The target is an antibiotic biosynthesis monooxygenase from Chloroflexota, possibly a single domain of it: MIVVINRLHVAADYSSHLEQAFGNARRMDNVPGCLGFEFLRNEAGGEYLVVTRWSDREAYEAWRASDSFQQAHSRTDPDSPVKAELGLYDVLTHTPLVLSR

The starting design is a 93-residue helical minibinder: MSEAERFLREAEELIKESKELRKNVPLSDEMFTFYKISLQFGKEDLEEIKENPDSEDAFSKLKFLLNFLKFILEILKHAQRREERERERERSQ

Co-folded model of the target and the binder:
């Protein structure tokens, strides 16, 4: 199981657009191997985490490849209205949530 | 043609334009992942609006969706302009 985290910084003008677009309940059950989606905002605002959980890396890579051929990567654009930093994480420990009685 | 029908067509055209532009704009892994999730959610929202066109908030949701799709396209156009500037610099050296 892996977790993919995309850390986003957006210009203040776009914060409400992003929150409304990503803050809805999402149907990720039709994406093969996707186990969950979370959208987080830091307390101060302006930073967001888009968190997806996958059964394995192969499922994540298949999802990324499903649209079309991806060309060679460009350099980071410091003037972009969205700045993003992507991390892939192996899940080393998983403790289930405590269920209510 | 109603205003809602016009906005639905505009949303579909924005999705189409974004997909076409993306074919010619190389994206970093982080920006491609952001684009892909964003476009998937936009398409889901459009389909939900089309399934429930008479809901009280359908038109408000549609206007928000249009603004979000324009934001996605703006990101792609910004990346396109940066890629063109970088290629020009490399050719000048």
């Amino acid at each position: 199981m892996i977790v993919v985290i995309n850390r986003l910084h957006v210009a203040a003008d776009y914060s409400s657009h992003l929150e409304q677009a990503f803050g809805n309940a999402r149907r990720m059950d039709n994406v093969p191997g996707c186990l969950g989606f979370e959208f987080l905002r830091n307390e101060a605002g302006g930073e967001y985490l888009v968190v997806t959980r996958w059964s394995d890396r192969e499922a994540y890579e298949a999802w990324r490849a499903s649209d079309s051929f991806q060309q060679a990567h460009s350099r980071t654009d410091p003037d972009s209205p969205v700045k993003a930093e992507l991390g892939l994480y192996d899940v080393l420990t998983h403790t289930p949530l405590v269920l209510s009685r | 043609m109603s205003e809602a029908e016009r906005f639905l067509r505009e949303a579909e055209e924005l999705i189409k334009e974004s997909k076409e532009l993306r074919k010619n704009v190389p994206l970093s892994d982080e920006m491609f992942t952001f684009y892909k999730i964003s476009l998937q959610f936009g398409k889901e929202d459009l389909e939900e609006i089309k399934e429930n066109p008479d809901s009280e908030d359908a038109f408000s949701k549609l206007k928000f969706l249009l603004n979000f799709l324009k934001f996605i396209l703006e990101i792609l156009k910004h990346a396109q302009r940066r890629e063109e500037r970088e290629r020009e610099r490399e050719r000048s050296q």

The site on the target combines hydrophobic side chains, including L8, L18, F22, W63 and V82, with charged ones such as R26, R64 and D67. The binder meets it mainly with helices 2 and 3. All structures and binding effects here are model predictions, and experiments might show something different.

Each mutant carries substitutions in the binder and is compared with the parent sequence, the best design up to that point.

## Mutant 1: S92N

Binder S92, at the end of helix 3, has no lasting contact with the target. What does S92N do?

Prediction: The effect is neutral, and the parent sequence stays. N92 is no more engaged than the serine, probably because it lies too far from the site.

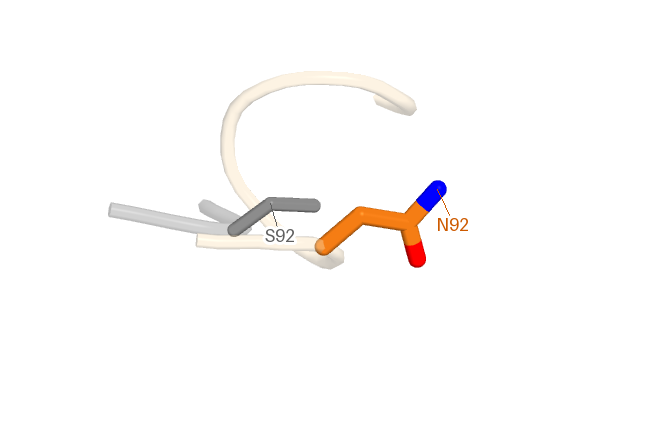
S92N is shown with the old binder laid onto the new pose and no target residue near enough to draw; close-ups have the old side chain gray, the new one orange and target residues blue. Only one of the repeated predictions is pictured each time, with dashes for its possible hydrogen bonds; only those that persist from model to model count as bonds in the text.

## Mutant 2: L27F and S38Y

Binder loop residue L27 grazes target Q70, H73 and S74, while S38 in helix 2 rests against target F22. How do the aromatic substitutions L27F and S38Y fare together?

Prediction: The pair is very damaging and is dropped. F27 only brushes the target, and Y38 holds no stable contact. Tyrosine may be too large for the space beside F22, though either substitution could be responsible.

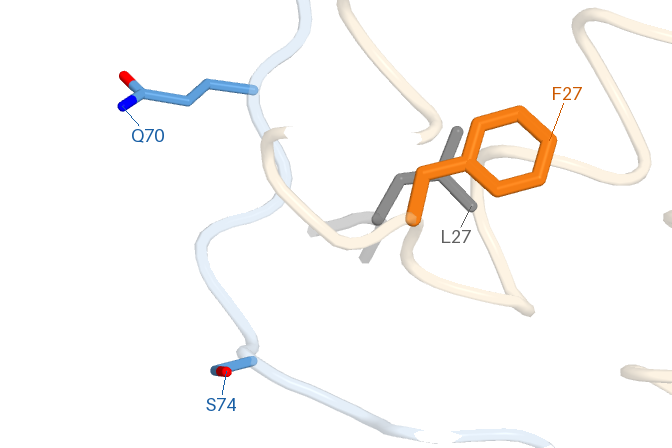
L27F is shown with target Q70 and S74.

## Mutant 3: F68R

In binder helix 3, F68 lies against target A21 and F22. What happens with F68R?

Prediction: The effect is negative. R68 still touches A21 and hydrogen-bonds to its backbone, but leaves F22. The polar bond apparently cannot replace a ring on this hydrophobic surface.

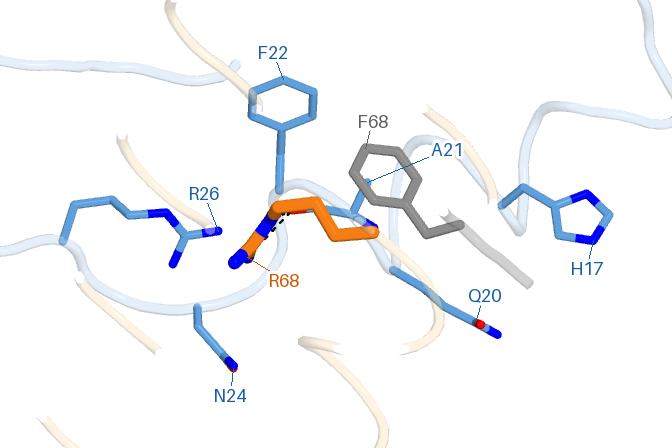
F68R is shown with target H17, Q20, A21, F22, N24 and R26.

## Mutant 4: F41S

Binder F41, in helix 2, contacts target F22, R26 and F37. What follows from the small, polar substitution F41S?

Prediction: It is damaging. S41 stays near F22 and hydrogen-bonds to target R27 and the A21 backbone, but loses R26 and F37. Serine probably fills too little of the space between them.

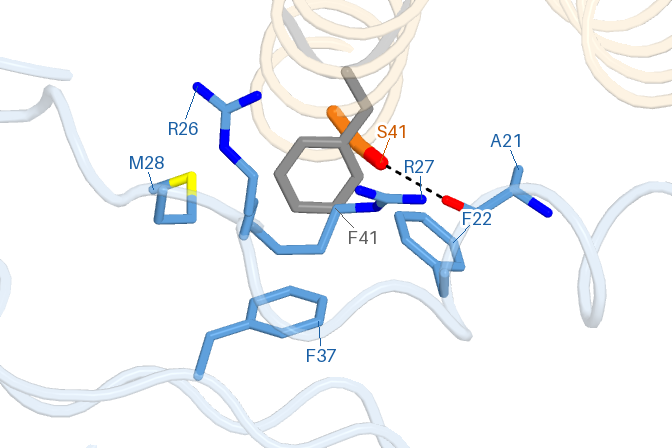
F41S is shown with target A21, F22, R26, R27, M28 and F37.

## Mutant 5: E44S

Further along helix 2, binder E44 forms a salt bridge with target R26. How does E44S compare?

Prediction: The effect is negative. S44 has no lasting target contact, presumably lacking both the charge and the reach to pair with the arginine.

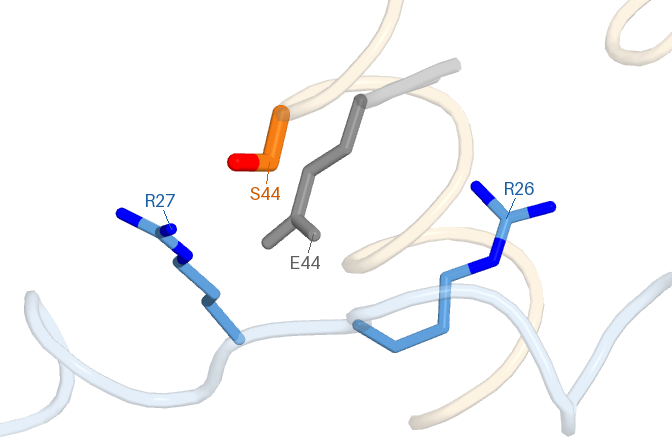
E44S is shown with target R26 and R27.

## Mutant 6: K36D

Binder K36, in helix 2, lies along target W63 and R64, hydrogen-bonds to S66 and the W63 backbone, and forms a salt bridge with D67. What does reversing its charge with K36D do?

Prediction: The reversal is damaging. D36 pairs with R64 but gives up the other partners. Lysine's long chain and terminal amine seem to fit this spot better.

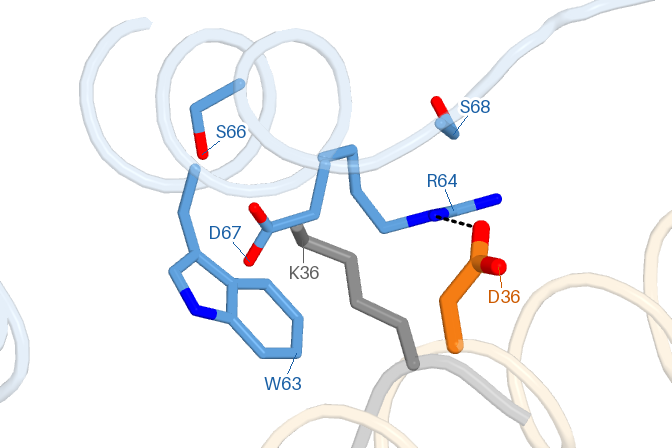
K36D is shown with target W63, R64, S66, D67 and S68.

## Mutant 7: F34I and F71L

Binder F34, in helix 2, sits among target L8, L18, F22 and V82. F71, in helix 3, covers target Y14, P81 and V82. What is the effect of making both aliphatic, with F34I and F71L?

Prediction: It is negative. I34 touches target N6, L8 and V50, while L71 keeps Y14 and P81. Neither reaches V82, suggesting poorer filling of the hydrophobic surface, although their shares of the loss are unknown.

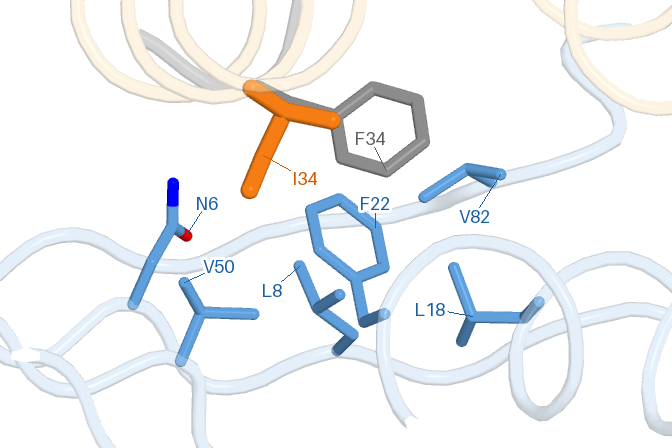
F34I is shown with target N6, L8, L18, F22, V50 and V82.

## Mutant 8: S28E

Just before helix 2, binder loop residue S28 skims target H73 and S74. How does S28E fare?

Prediction: This substitution is damaging. E28 also comes near target R75 but makes no firm contact. Elsewhere, the links from binder E44 to target R26 and from binder E74 to target Y14 disappear. The local contacts do not explain why.

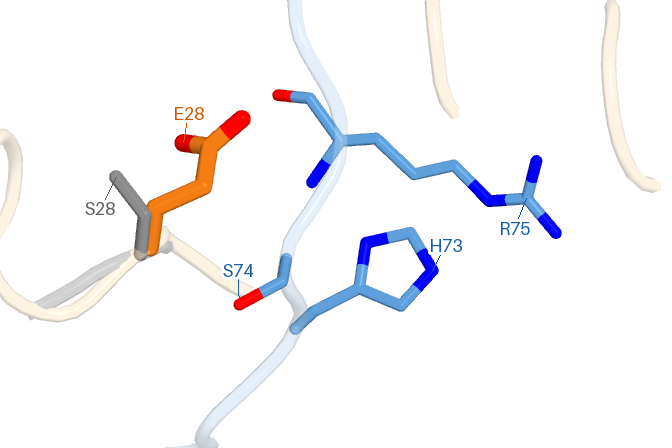
S28E is shown with target H73, S74 and R75.

## Mutant 9: Q40M and R82Q

Binder Q40, in helix 2, hydrogen-bonds to target W63, and R82, in helix 3, leans on target D77. What comes of combining Q40M and R82Q?

Prediction: The effect is positive, and this mutant becomes the parent sequence. M40 settles against target M28 and V31, while Q82 only grazes R75 and D77. Methionine's new hydrophobic contact is a plausible cause, but neither substitution is tested alone.

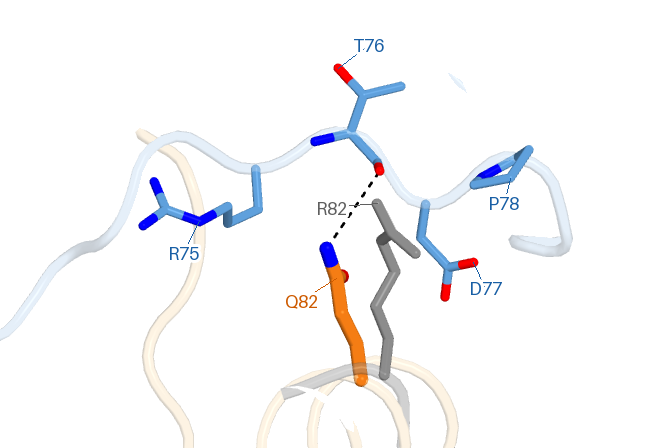
R82Q is shown with target R75, T76, D77 and P78.

## Mutant 10: S38R

Binder S38 still rests against target F22. What does the long, charged side chain of S38R do there?

Prediction: The effect is strongly negative. R38 touches target A21 and F22 and hydrogen-bonds to the A21 backbone, but binder D33's predecessor in this position is not involved in the change; elsewhere, binder T33 loses target Y60 and F34 loses V82. As with tyrosine earlier, bulk here may push the helix out of place.

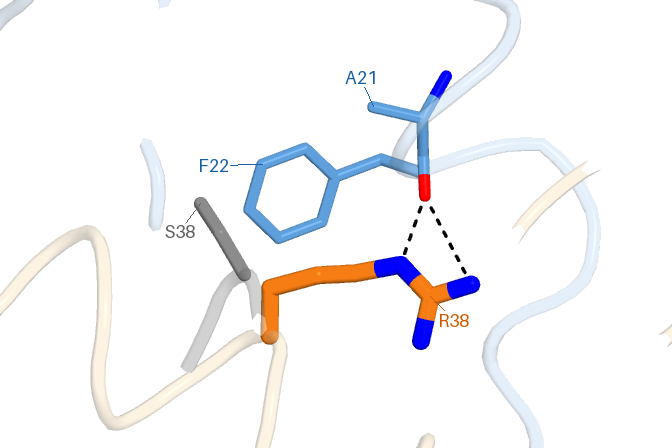
S38R is shown with target A21 and F22.

## Mutant 11: F41L

In this parent sequence, binder F41 contacts target F22, R26, M28 and F37. How does F41L, which keeps the position hydrophobic, perform?

Prediction: It is severely damaging. L41 retains all these partners except M28, so the contacts hardly explain the size of the effect. Taken with F41S, the result suggests that the broad, flat ring matters.

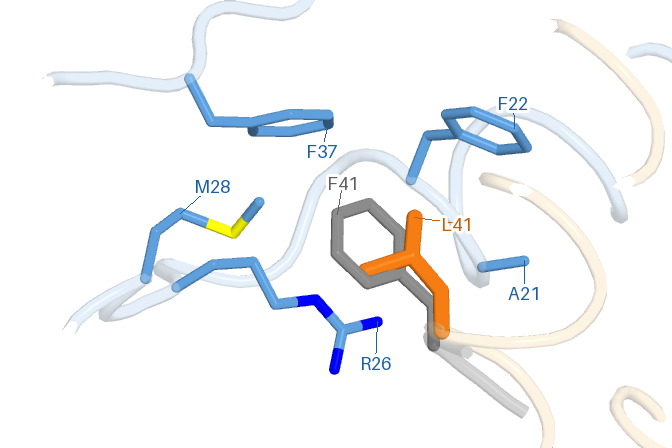
F41L is shown with target A21, F22, R26, M28 and F37.

## Mutant 12: F34R

Binder F34 is surrounded by target L8, L18, F22 and V82. What happens when F34R places arginine there?

Prediction: The effect is strongly negative. The modelled complex is too uncertain for new contacts to be described. Burying a charge among nonpolar side chains is a likely cost.

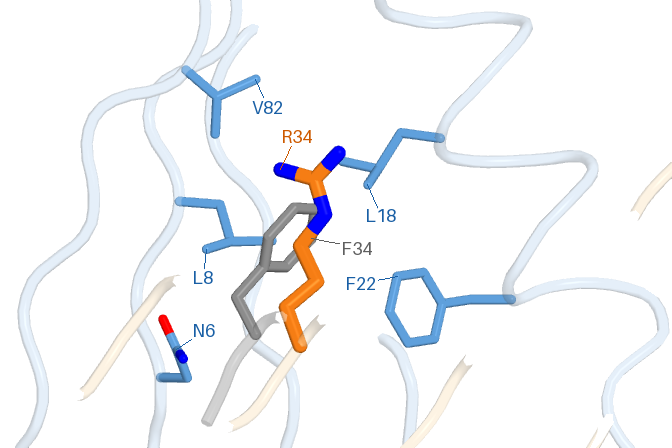
F34R is shown with target N6, L8, L18, F22 and V82.

## Mutant 13: T33D

Binder T33, in helix 2, hydrogen-bonds to target Y60 and touches W63 and L86. What does T33D bring?

Prediction: It is advantageous and joins the parent sequence. D33 loses W63 but keeps L86 and the bond to Y60, and adds a salt bridge with target R64. The carboxylate probably helps by serving both tyrosine and arginine.

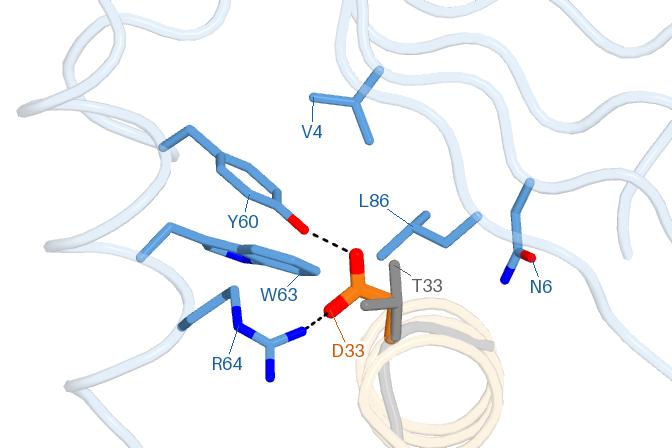
T33D is shown with target V4, N6, Y60, W63, R64 and L86.

## Mutant 14: M31F and E74K

Binder M31, in helix 2, touches target V82, and E74, in helix 3, lies against target Y14 and hydrogen-bonds to it. How do M31F and E74K act together?

Prediction: The combination is damaging. F31 reaches both V82 and A84, and K74 keeps only the hydrogen bond to Y14. Binder F34 loses V82, perhaps displaced by the new ring, but the two substitutions cannot be separated.

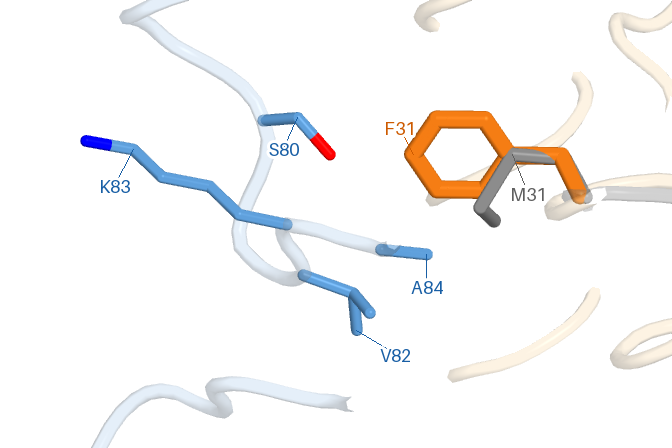
M31F is shown with target S80, V82, K83 and A84.

## Mutant 15: K36R

Binder K36 still engages target W63, R64, S66 and D67. What is the result of K36R, which preserves the charge?

Prediction: The effect is negative. R36 touches W63 and D67 and bonds to S66, but loses R64, the salt bridge and the bond to the W63 backbone. With aspartate also disfavored, lysine's shape seems to matter along with its charge.

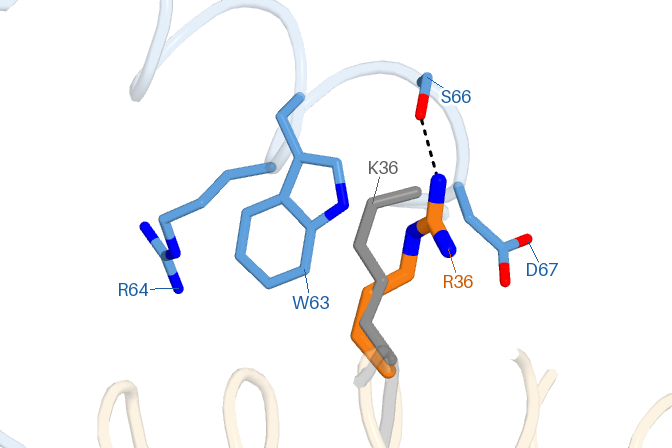
K36R is shown with target W63, R64, S66 and D67.

## Mutant 16: F68L

Binder F68 continues to cover target A21 and F22. How does the smaller hydrophobic side chain of F68L compare?

Prediction: It is highly damaging. L68 has the same partners, so they do not explain the loss. Since arginine is also unfavorable, the ring may provide a closer fit or support the binder's own fold.

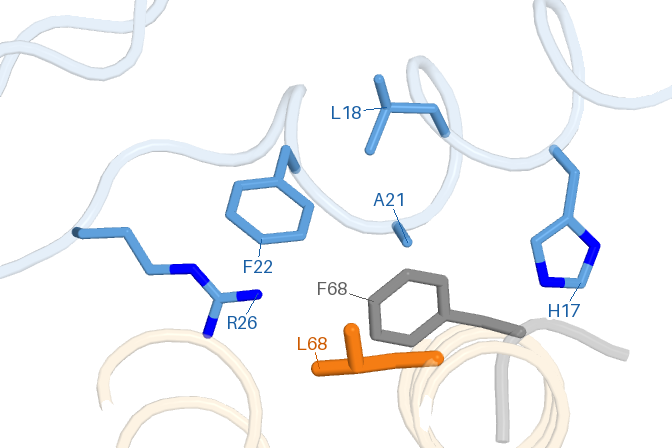
F68L is shown with target H17, L18, A21, F22 and R26.

## Mutant 17: L27I

Binder L27 now forms backbone-to-backbone hydrogen bonds with target Q70 and A72. What changes with L27I?

Prediction: The substitution is tolerated without a clear gain, so the parent sequence stays. I27 keeps these bonds and adds contact with target F69. Main-chain pairing probably depends little on which of these similar side chains is present.

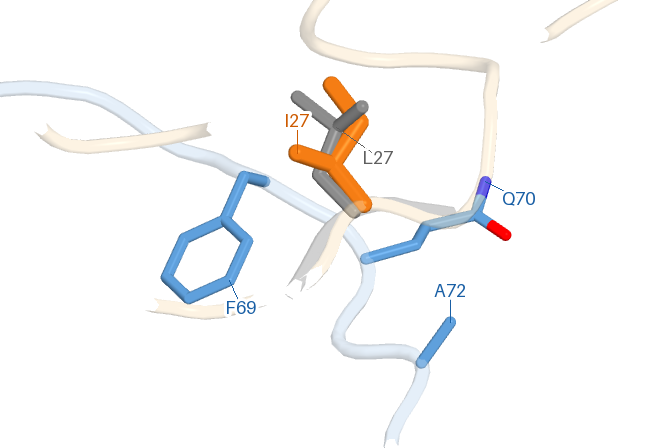
L27I is shown with target F69, Q70 and A72.

## Mutant 18: R22M

In binder helix 1, R22 forms a salt bridge with target D67. What does the uncharged substitution R22M do?

Prediction: The effect is positive, and the substitution is kept. M22 only grazes target F69 and Q70, but binder K19 takes over the pairing with D67. Binder L27 trades its backbone bond with target Q70 for one with S74, and D29 bonds to target H73. The benefit may come from this rearrangement.

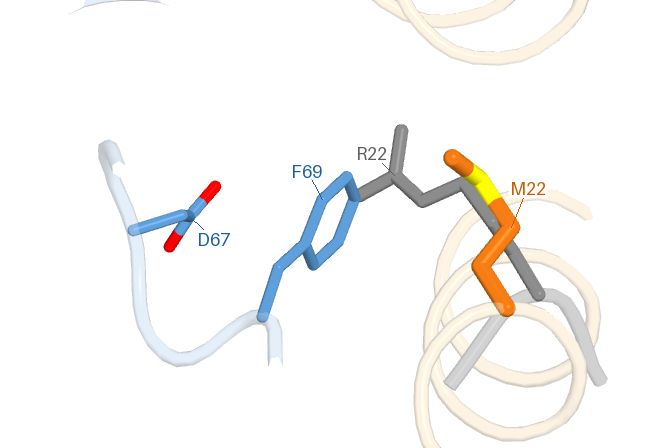
R22M is shown with target D67 and F69.

## What this target wants from a binder

The best design carries R22M, T33D, Q40M and R82Q. It is predicted to be far better than the start, with a confidently modelled interface.

Its sequence is: MSEAERFLREAEELIKESKELMKNVPLSDEMFDFYKISLMFGKEDLEEIKENPDSEDAFSKLKFLLNFLKFILEILKHAQRQEERERERERSQ

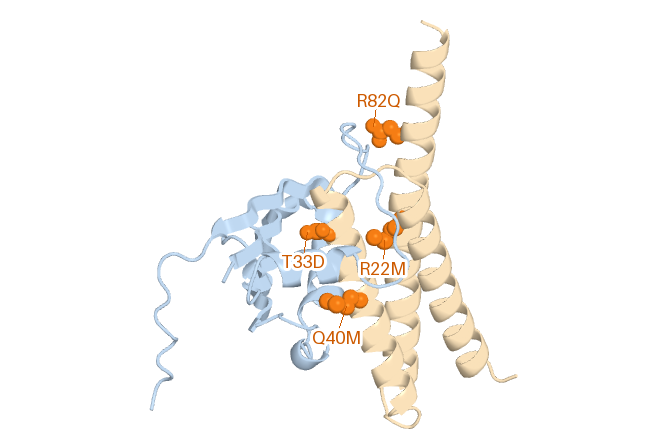
The final complex has the target in pale blue, the binder in pale orange and the side chains that differ from the start as orange spheres.

The predictions favor phenylalanines at binder positions 34, 41 and 68, gathered around target F22. Binder F71 extends this surface to target Y14, P81 and V82, though it is only tested together with position 34. Between the rings, position 38 appears to need a small residue such as serine. Methionine at 40 fits against target V31 and W63, with its predicted benefit shared with R82Q.

Around that core, the predictions favor aspartate at binder position 33 for target Y60 and R64, lysine at 36 for W63 and S66, and glutamate at 44 for R26. Position 27 pairs with the target through its backbone and accepts leucine or isoleucine, while methionine is preferred to arginine at 22.

They disfavor arginine at binder positions 34, 38 and 68, leucine or serine in place of the tested rings, and glutamate at 28. Even swaps that preserve charge or hydrophobicity are predicted to be costly at positions 36, 41 and 68.